# Nanobody replacements against a Bacillota HTH gntR-type domain-containing protein

The target was an HTH gntR-type domain-containing protein from Bacillota.

Target sequence: MLIFLSPQNPIPFYQQIVEQIRNKICSGEMEPHEALPSIRQLAKELTTSVITTKRAYEELEREGLIYTRAGKGSFVSPVDKAARRKAALNALEVRLRGILEEAIASGIEPDEVKDVFLYVLEELRRQ

Starting nanobody (VHH): EVQLVESGGGVVQPGGSLRLSCVASRIDVSILSMAWYRQTPGNQRDWLATIFLNGNTQYADSVKGRFTVSRDNAKNTVYLQMNSLRPEDTALYYCRDADLDYWGQGTLVTVSS

Predicted starting complex, target first:
Amino acid sequence: MLIFLSPQNPIPFYQQIVEQIRNKICSGEMEPHEALPSIRQLAKELTTSVITTKRAYEELEREGLIYTRAGKGSFVSPVDKAARRKAALNALEVRLRGILEEAIASGIEPDEVKDVFLYVLEELRRQ
Amino acid sequence: EVQLVESGGGVVQPGGSLRLSCVASRIDVSILSMAWYRQTPGNQRDWLATIFLNGNTQYADSVKGRFTVSRDNAKNTVYLQMNSLRPEDTALYYCRDADLDYWGQGTLVTVSS
Repeated sequence: MLIFLSPQNPIPFYQQIVEQIRNKICSGEMEPHEALPSIRQLAKELTTSVITTKRAYEELEREGLIYTRAGKGSFVSPVDKAARRKAALNALEVRLRGILEEAIASGIEPDEVKDVFLYVLEELRRQ
Repeated sequence: EVQLVESGGGVVQPGGSLRLSCVASRIDVSILSMAWYRQTPGNQRDWLATIFLNGNTQYADSVKGRFTVSRDNAKNTVYLQMNSLRPEDTALYYCRDADLDYWGQGTLVTVSS
């Protein structure tokens, strides 16, 4: 499994692992029921700790993207691309609503929130 | 609960040196990648240096050759040796667990004549 960890990326390593595996699953690069590397094997490949890879697999399982069978390992969950995309967009909406509500409650004007949001989107698009 | 506590900040003249320490509690620095960041008011935190669990290091171009990150596993402590300090290095310096995203409270470094 090809994953790259960047110390310059402000996202912590466990979350970098989550995002890259989520993208592989949602793009179809990984097939339903495909086995993931063991937590120990992935930690060795990435030169990171077992705690870090365990945390990443726990997050993926919580998101419903993988499932674990005792004694057998972790596997890609059998959901289609449309269902995965719909679930991801719904989760995004929930998180954005929370962030935007907190910003407005802090006294930030809606137009300022819009400008910050568009700035961040444009910055991410250039990456 | 996990804690990272930075110390060693202070006021120093341009060209001077400081060594920052980051003491970890309830987390083992020997099995983590540890990083140093700095922040000036109104700006995002800037990455400076990382020491990986295998002992390899990486540095931002702005500090390469002047700053050295190291660790002492017996003391569960990470260090940032800062040499040839400039006024532009004035900032709040943070220690971070890059793997799991724990942060310290920061220690202030002021470089002024």

All structures and outcomes here were computed predictions, untested by experiment.

## The CDRs around the target's Phe13

Round 1 combined Leu53Ala in CDR2 with Ala98Val and Leu100Phe in CDR3 (numbered sequentially along the chain). If made, these replacements would probably compromise binding relative to the starting design, which stayed the reference, the best design so far. Leu53 had rested against the target's Thr47 and Thr48, Ala98 against its Phe13, and Leu100 against its Ile51 and Arg55. The variant had no reliable placement, so its contacts were unknown.

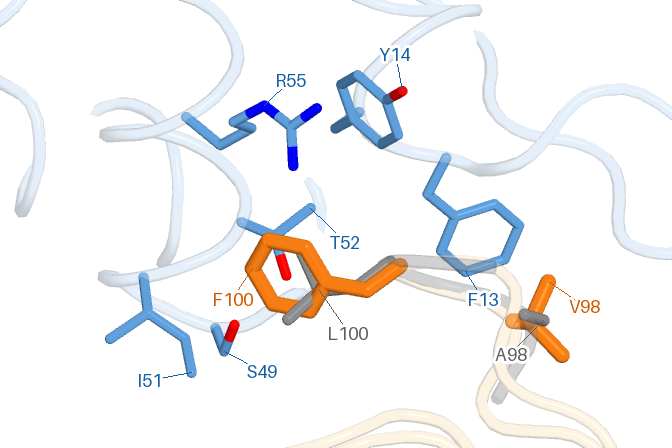
Leu100Phe and Ala98Val near target Phe13, Ile51 and Arg55, with old side chains gray, new ones orange and target residues blue. Dashes in these pictures mark polar contacts in a single prediction; the discussion ignores those that don't recur across predictions.

In round 2, the predicted effect of Ser33Asp on affinity was detrimental. This small CDR1 serine had sat against the target's Phe13, and the variant could not be placed confidently. Burying a carboxylate beside an aromatic ring may have been too costly.

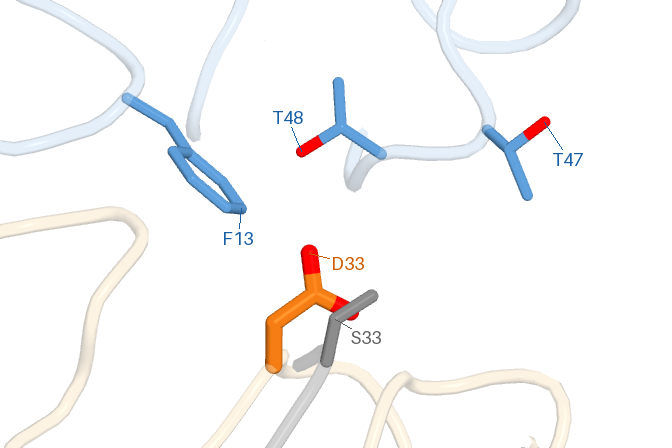
Ser33Asp beside target Phe13, Thr47 and Thr48.

Relative to the reference, round 3's Arg96Lys, Ala98Leu and Asp101Trp made a poorer predicted binder. In CDR3, Arg96 had hydrogen-bonded to the backbone of target Pro10, Ala98 had paired backbones with target Phe13, and Asp101 had leaned on target Pro12. No dependable complex emerged, perhaps because the added bulk obstructed this close backbone approach.

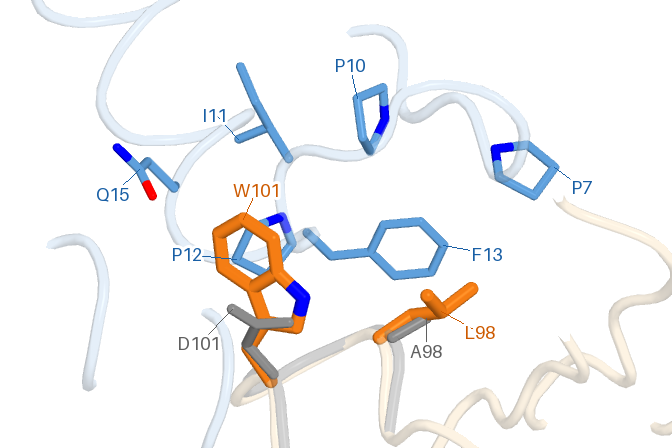
Ala98Leu and Asp101Trp overlaid on the earlier pose, near target Pro10, Pro12 and Phe13.

Modelled binding strength for round 4's Leu32Tyr, Thr50Asn and Arg96Glu variant seemed lower than for the reference. Leu32 in CDR1 had grazed the target's Ser49, and Thr50 in CDR2 had met its Pro7. The new contacts were uncertain. Glutamate cannot donate the hydrogen bond that Arg96 gave target Pro10, which offered one possible explanation.

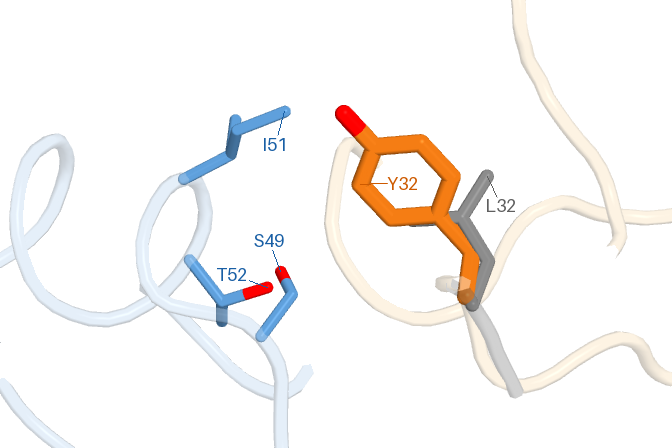
Leu32Tyr overlaid on the earlier pose, near target Ser49, Ile51 and Thr52.

Round 5's entry, Asp99Tyr, was computed to be unfavorable for binding. Asp99 in CDR3 had fitted against the target's Phe13 and Thr52 while its backbone hydrogen-bonded to that of target Tyr14. The variant lacked a trustworthy pose, suggesting that a large, neutral ring could not stand in for the short acid.

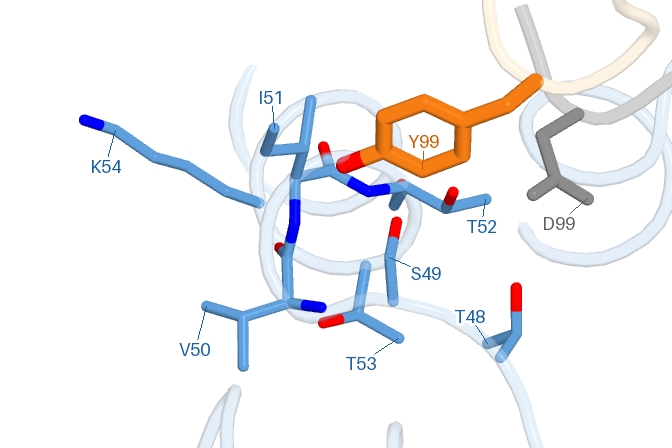
Asp99Tyr overlaid on the earlier pose, near target Thr48, Ser49 and Thr52.

Round 6 assessed Leu32Lys, Phe52Tyr and Asp99Asn, and the variant was predicted to bind less strongly than the reference. Phe52 in CDR2 had covered the target's Pro7 and Phe13. The replacements added a hydroxyl there, put a positive charge near target Ser49 and neutralized Asp99. With no convincing pose, none could be singled out.

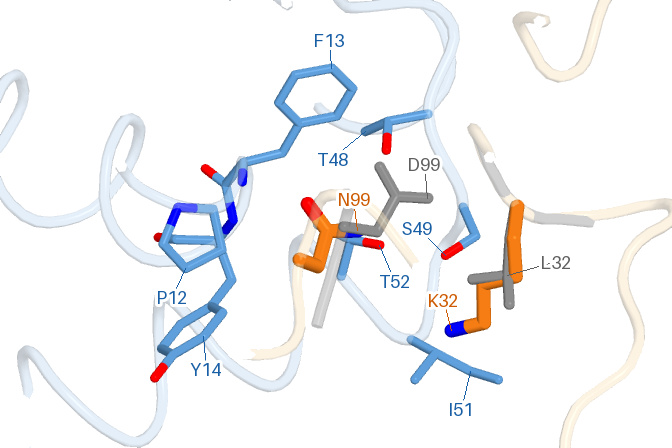
Asp99Asn and Leu32Lys overlaid on the earlier pose, near target Phe13, Ser49 and Thr52.

Round 7's Phe52Pro, Asn54Asp and Asp101Leu would be expected to weaken binding if made. The original residues had touched the target at Pro7 and Phe13, at Thr47, and at Pro12, respectively, and the variant's placement was unresolved. Proline may have distorted CDR2, although the accompanying charge changes could also have mattered.

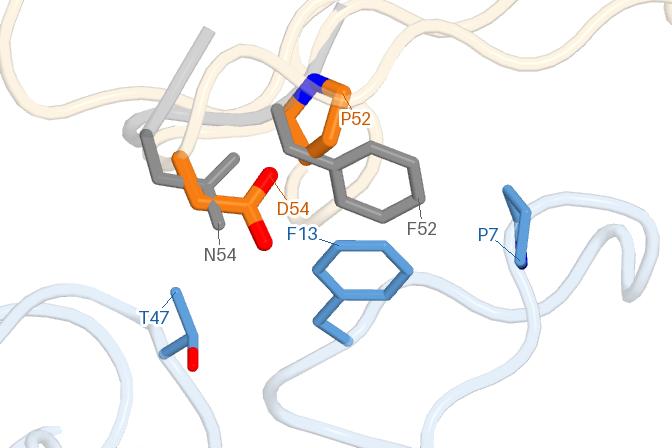
Phe52Pro and Asn54Asp overlaid on the earlier pose, near target Pro7, Phe13 and Thr47.

In round 8, the predicted effect of Leu32Phe, Phe52Leu and Ala98Ser on affinity was strongly beneficial, and all three entered the reference. Where Leu32 had only brushed the target's Ser49, Phe32 lay against both Ser49 and Ile51, plausibly burying more hydrophobic surface. Leu52 kept target Pro7 but let go of Phe13, while Ser98 preserved alanine's packing and backbone hydrogen bond with target Phe13.

Elsewhere, the binder's Asp99 gained a backbone hydrogen bond with target Phe13, its framework Trp47 lost packing against target Pro7, and its Leu100 drew back from target Ile51. CDR3 may have seated better, but no single replacement could take the credit.

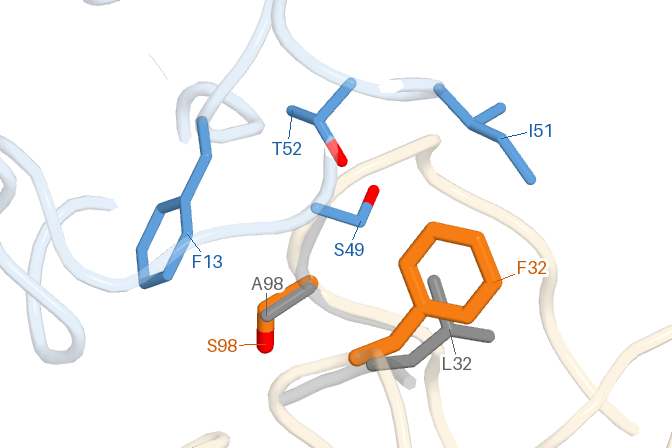
Ala98Ser and Leu32Phe beside target Phe13, Ser49 and Ile51.

## The binder's Asp99 and its surroundings

Relative to the new reference, round 9's Phe32Tyr, Asp99Glu and Asp101Tyr made a far poorer predicted binder. Besides pairing with the backbone of the target's Phe13 and Tyr14, Asp99 had been hydrogen-bonding to target Thr48 and Thr52. The variant found no credible pose. Glutamate's extra length may have spoiled that geometry despite keeping the charge, though either tyrosine could have contributed.

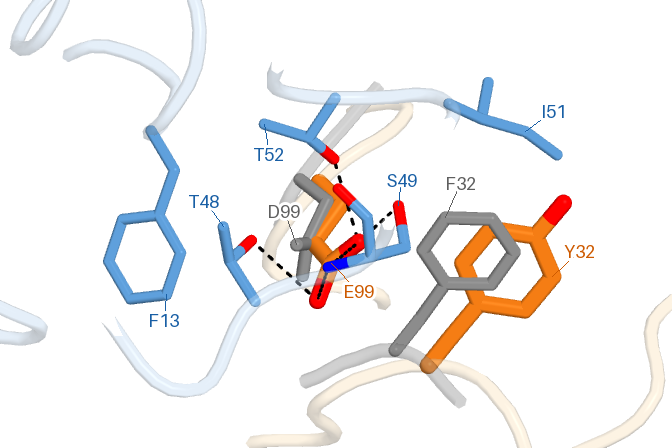
Asp99Glu and Phe32Tyr beside target Thr48, Ile51 and Thr52.

Computed binding strength for round 10's Ser33Leu, Ser98Ala and Asp99Tyr variant seemed much lower than for the reference. All three original residues had contacted the target's Phe13, and no firm new contacts could be assigned. Asp99Tyr had already fared badly alone, making it a likely contributor.

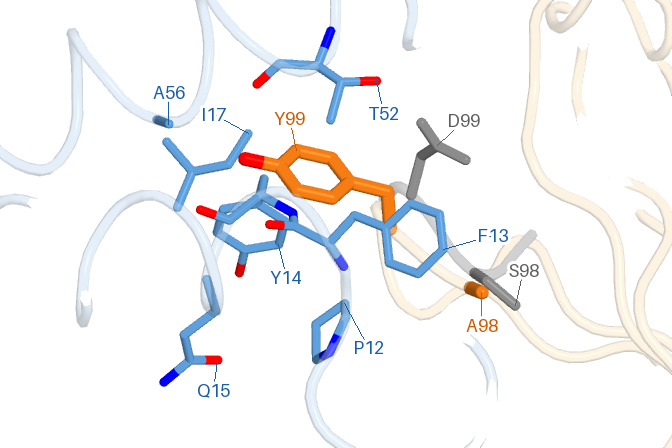
Asp99Tyr and Ser98Ala overlaid on the earlier pose, near target Phe13, Tyr14 and Thr52.

Round 11's entry, Ser33Tyr with Leu52Asn and Asp99Leu, was predicted to be very unfavorable for binding. Ser33 had nestled against the target's Phe13 and Leu52 against its Pro7, but the variant's position was doubtful. Crowding at 33, polarity at 52 and the loss of side-chain hydrogen bonding at 99 were all plausible causes.

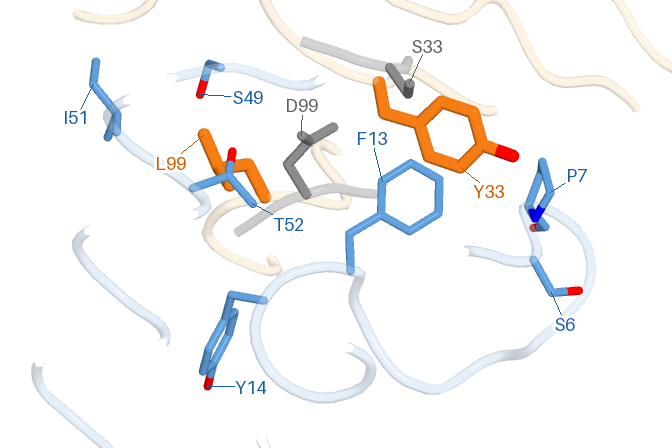
Asp99Leu and Ser33Tyr overlaid on the earlier pose, near target Pro7, Phe13 and Thr52.

## The contacts at the target's Pro12, Ile51 and Arg55

Round 12 assessed Asp101Gly, and the variant was modelled to bind more strongly than the reference, which it replaced. Aspartate had pressed against the target's Pro12, whereas glycine hardly reached it, and the binder's Arg96 gained packing against target Pro10. Removing a charge beside nonpolar proline, or freeing the backbone, may have let CDR3 settle more comfortably.

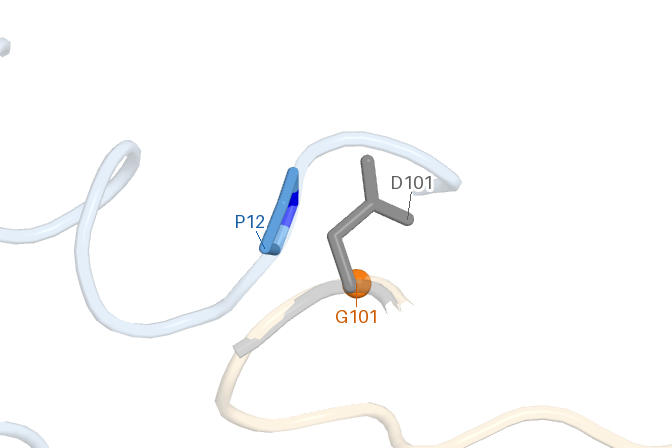
Asp101Gly beside target Pro12.

If round 13's Phe32Leu, Leu53Pro and Gln58Glu were made, binding would be expected to suffer greatly. Leu32 gave up the ring's packing against the target's Ser49 and Ile51 and merely skimmed Ser49. Pro53 traded leucine's contact with target Thr48 for a faint one with Thr47, and CDR2 position 58 stayed at the fringe of target Pro7.

The binder's Asn54 also lost its packing against target Thr47, although its Leu100 gained some against target Arg55. The result fitted a useful role for Phe32 without isolating it.

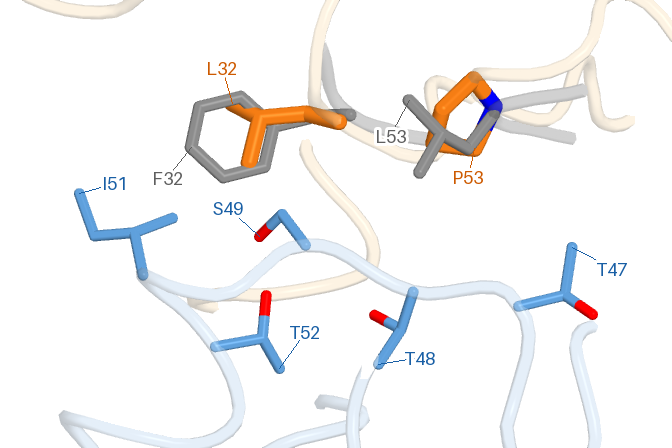
Phe32Leu and Leu53Pro beside target Thr47, Thr48, Ser49 and Ile51.

In round 14, the computed effect of Leu100Glu on affinity was strongly detrimental. Leu100 had made only glancing contact with the target's Pro12, Tyr14, Ile51, Thr52 and Arg55. Glutamate hydrogen-bonded to target Thr52 and lay against Arg55, forming a salt bridge. These apparent gains did not explain the outcome.

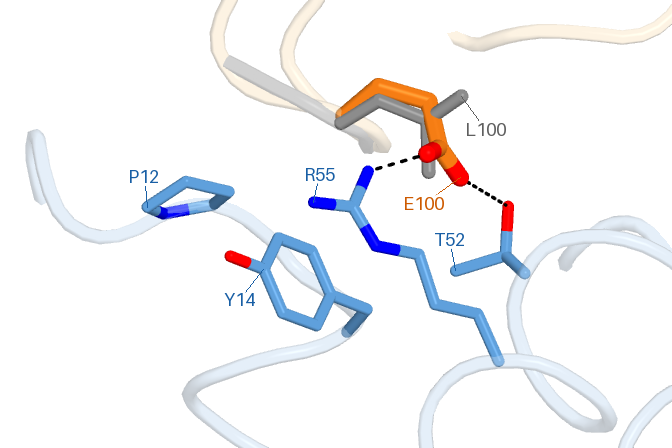
Leu100Glu near target Thr52 and Arg55, with the old binder overlaid on the new pose.

Relative to the reference, round 15's Leu100Lys made a much poorer predicted binder. Leucine's light contacts gave way to an undetermined pose. Repulsion from the target's Arg55 could not account for glutamate's result as well, so a likelier inference was that this site tolerated neither charge well.

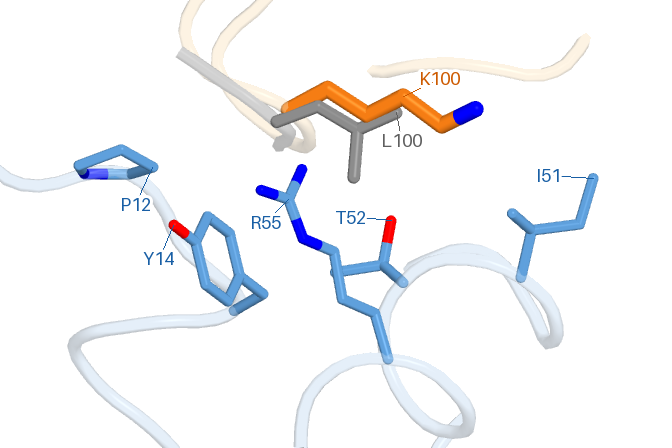
Leu100Lys beside target Tyr14, Ile51 and Arg55.

## CDR3 along the target's Phe13 and Tyr14

Predicted binding strength for round 16's Ile31Asn, Ser98Val and Asp99Trp variant seemed far below that of the reference. Ile31 in CDR1 had scarcely reached the target's Ser49 and Ile51, whereas Ser98 and Asp99 had paired with its backbone. No clear pose resulted, possibly because branching and bulk disrupted that pairing.

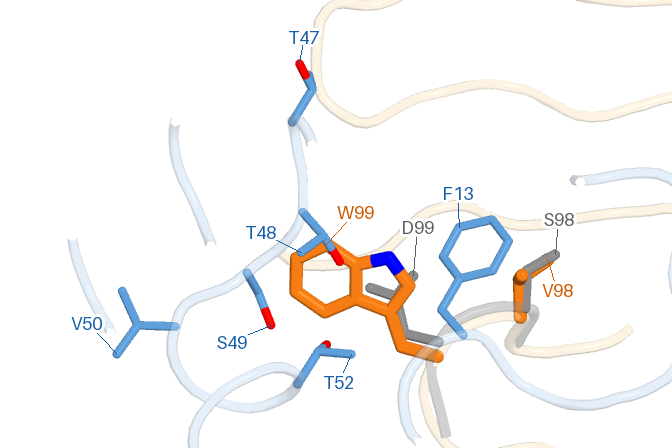
Asp99Trp and Ser98Val overlaid on the earlier pose, near target Phe13, Thr48 and Thr52.

Round 17's entry, Asp99Lys, was modelled as very unfavorable for binding. A long, positive side chain replaced the compact acceptor that had engaged the target's Thr48 and Thr52, and the variant could not be positioned reliably. As with tyrosine, losing aspartate's size and hydrogen-bonding geometry seemed the probable cause.

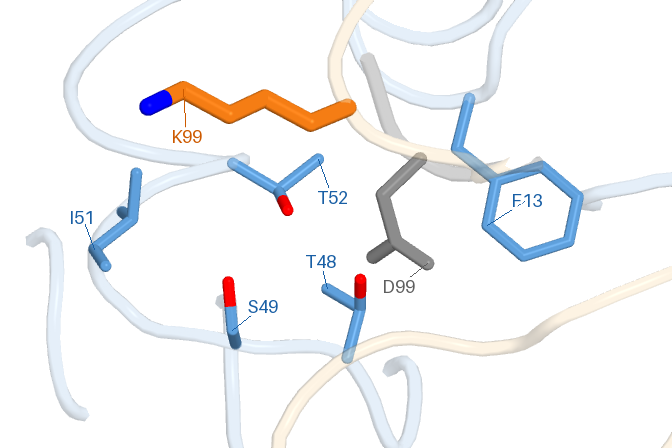
Asp99Lys overlaid on the earlier pose, near target Phe13, Thr48 and Thr52.

Round 18 assessed Asn54Ser, Ser98Thr and Leu100Gly, and the variant was predicted to bind far less strongly than the reference. Asn54 had rested on the target's Thr47 and Ser98 on its Phe13, while Leu100 had been loosely engaged. The new contacts could not be established. Threonine's added methyl or a slacker CDR3 may have interfered.

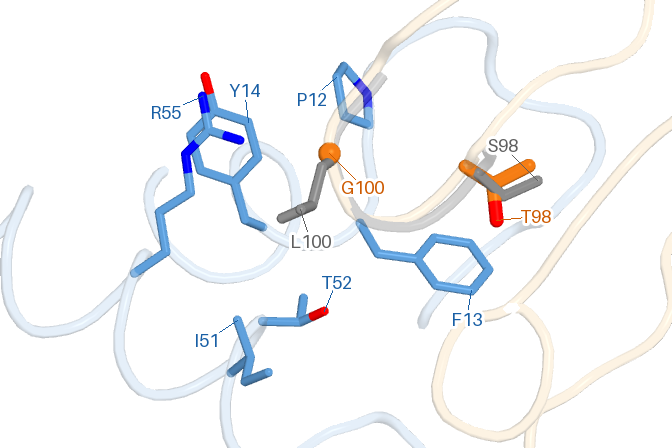
Ser98Thr and Leu100Gly beside target Phe13, Tyr14 and Arg55.

## The whole interface

The best design came from round 12 and carried Leu32Phe, Phe52Leu, Ala98Ser and Asp101Gly. It was predicted to bind far better than the starting nanobody, with moderate confidence in its modelled interface.

Final sequence: EVQLVESGGGVVQPGGSLRLSCVASRIDVSIFSMAWYRQTPGNQRDWLATILLNGNTQYADSVKGRFTVSRDNAKNTVYLQMNSLRPEDTALYYCRDSDLGYWGQGTLVTVSS

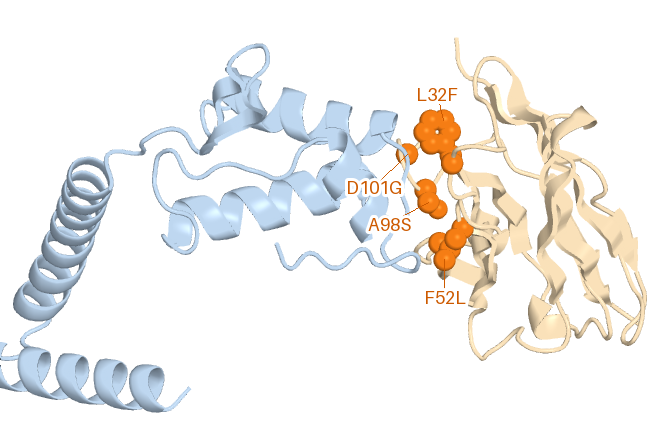
The final complex, with the target pale blue, the binder pale orange and side chains that differ from the start as orange spheres.

The predictions favored a CDR3 fitted closely to the target's stretch from Pro10 to Tyr14. That meant arginine at binder position 96 to bond with the backbone of target Pro10, a small residue at 98 against target Phe13, and aspartate at 99 to pair backbones while engaging target Thr48 and Thr52. Leucine at 100 was preferred to either charge, and glycine at 101 was the only improvement isolated by a single replacement.

Around that core, the favored binder had a small, neutral Ser33 against target Phe13, an aromatic Phe32 over target Ser49 and Ile51, and Leu53 and Asn54 on target Thr48 and Thr47, respectively. Its Trp47, Thr50 and Leu52 covered the target's Pro7 and Gln8. Support for Phe32, Leu52 and Ser98 came only from combined replacements.

The predictions argued against replacing Asp99, placing an acid at binder position 33 or a charge at 100 and, less certainly, enlarging 98 or putting proline in CDR2. Even a new salt bridge to the target's Arg55 came with much weaker predicted binding.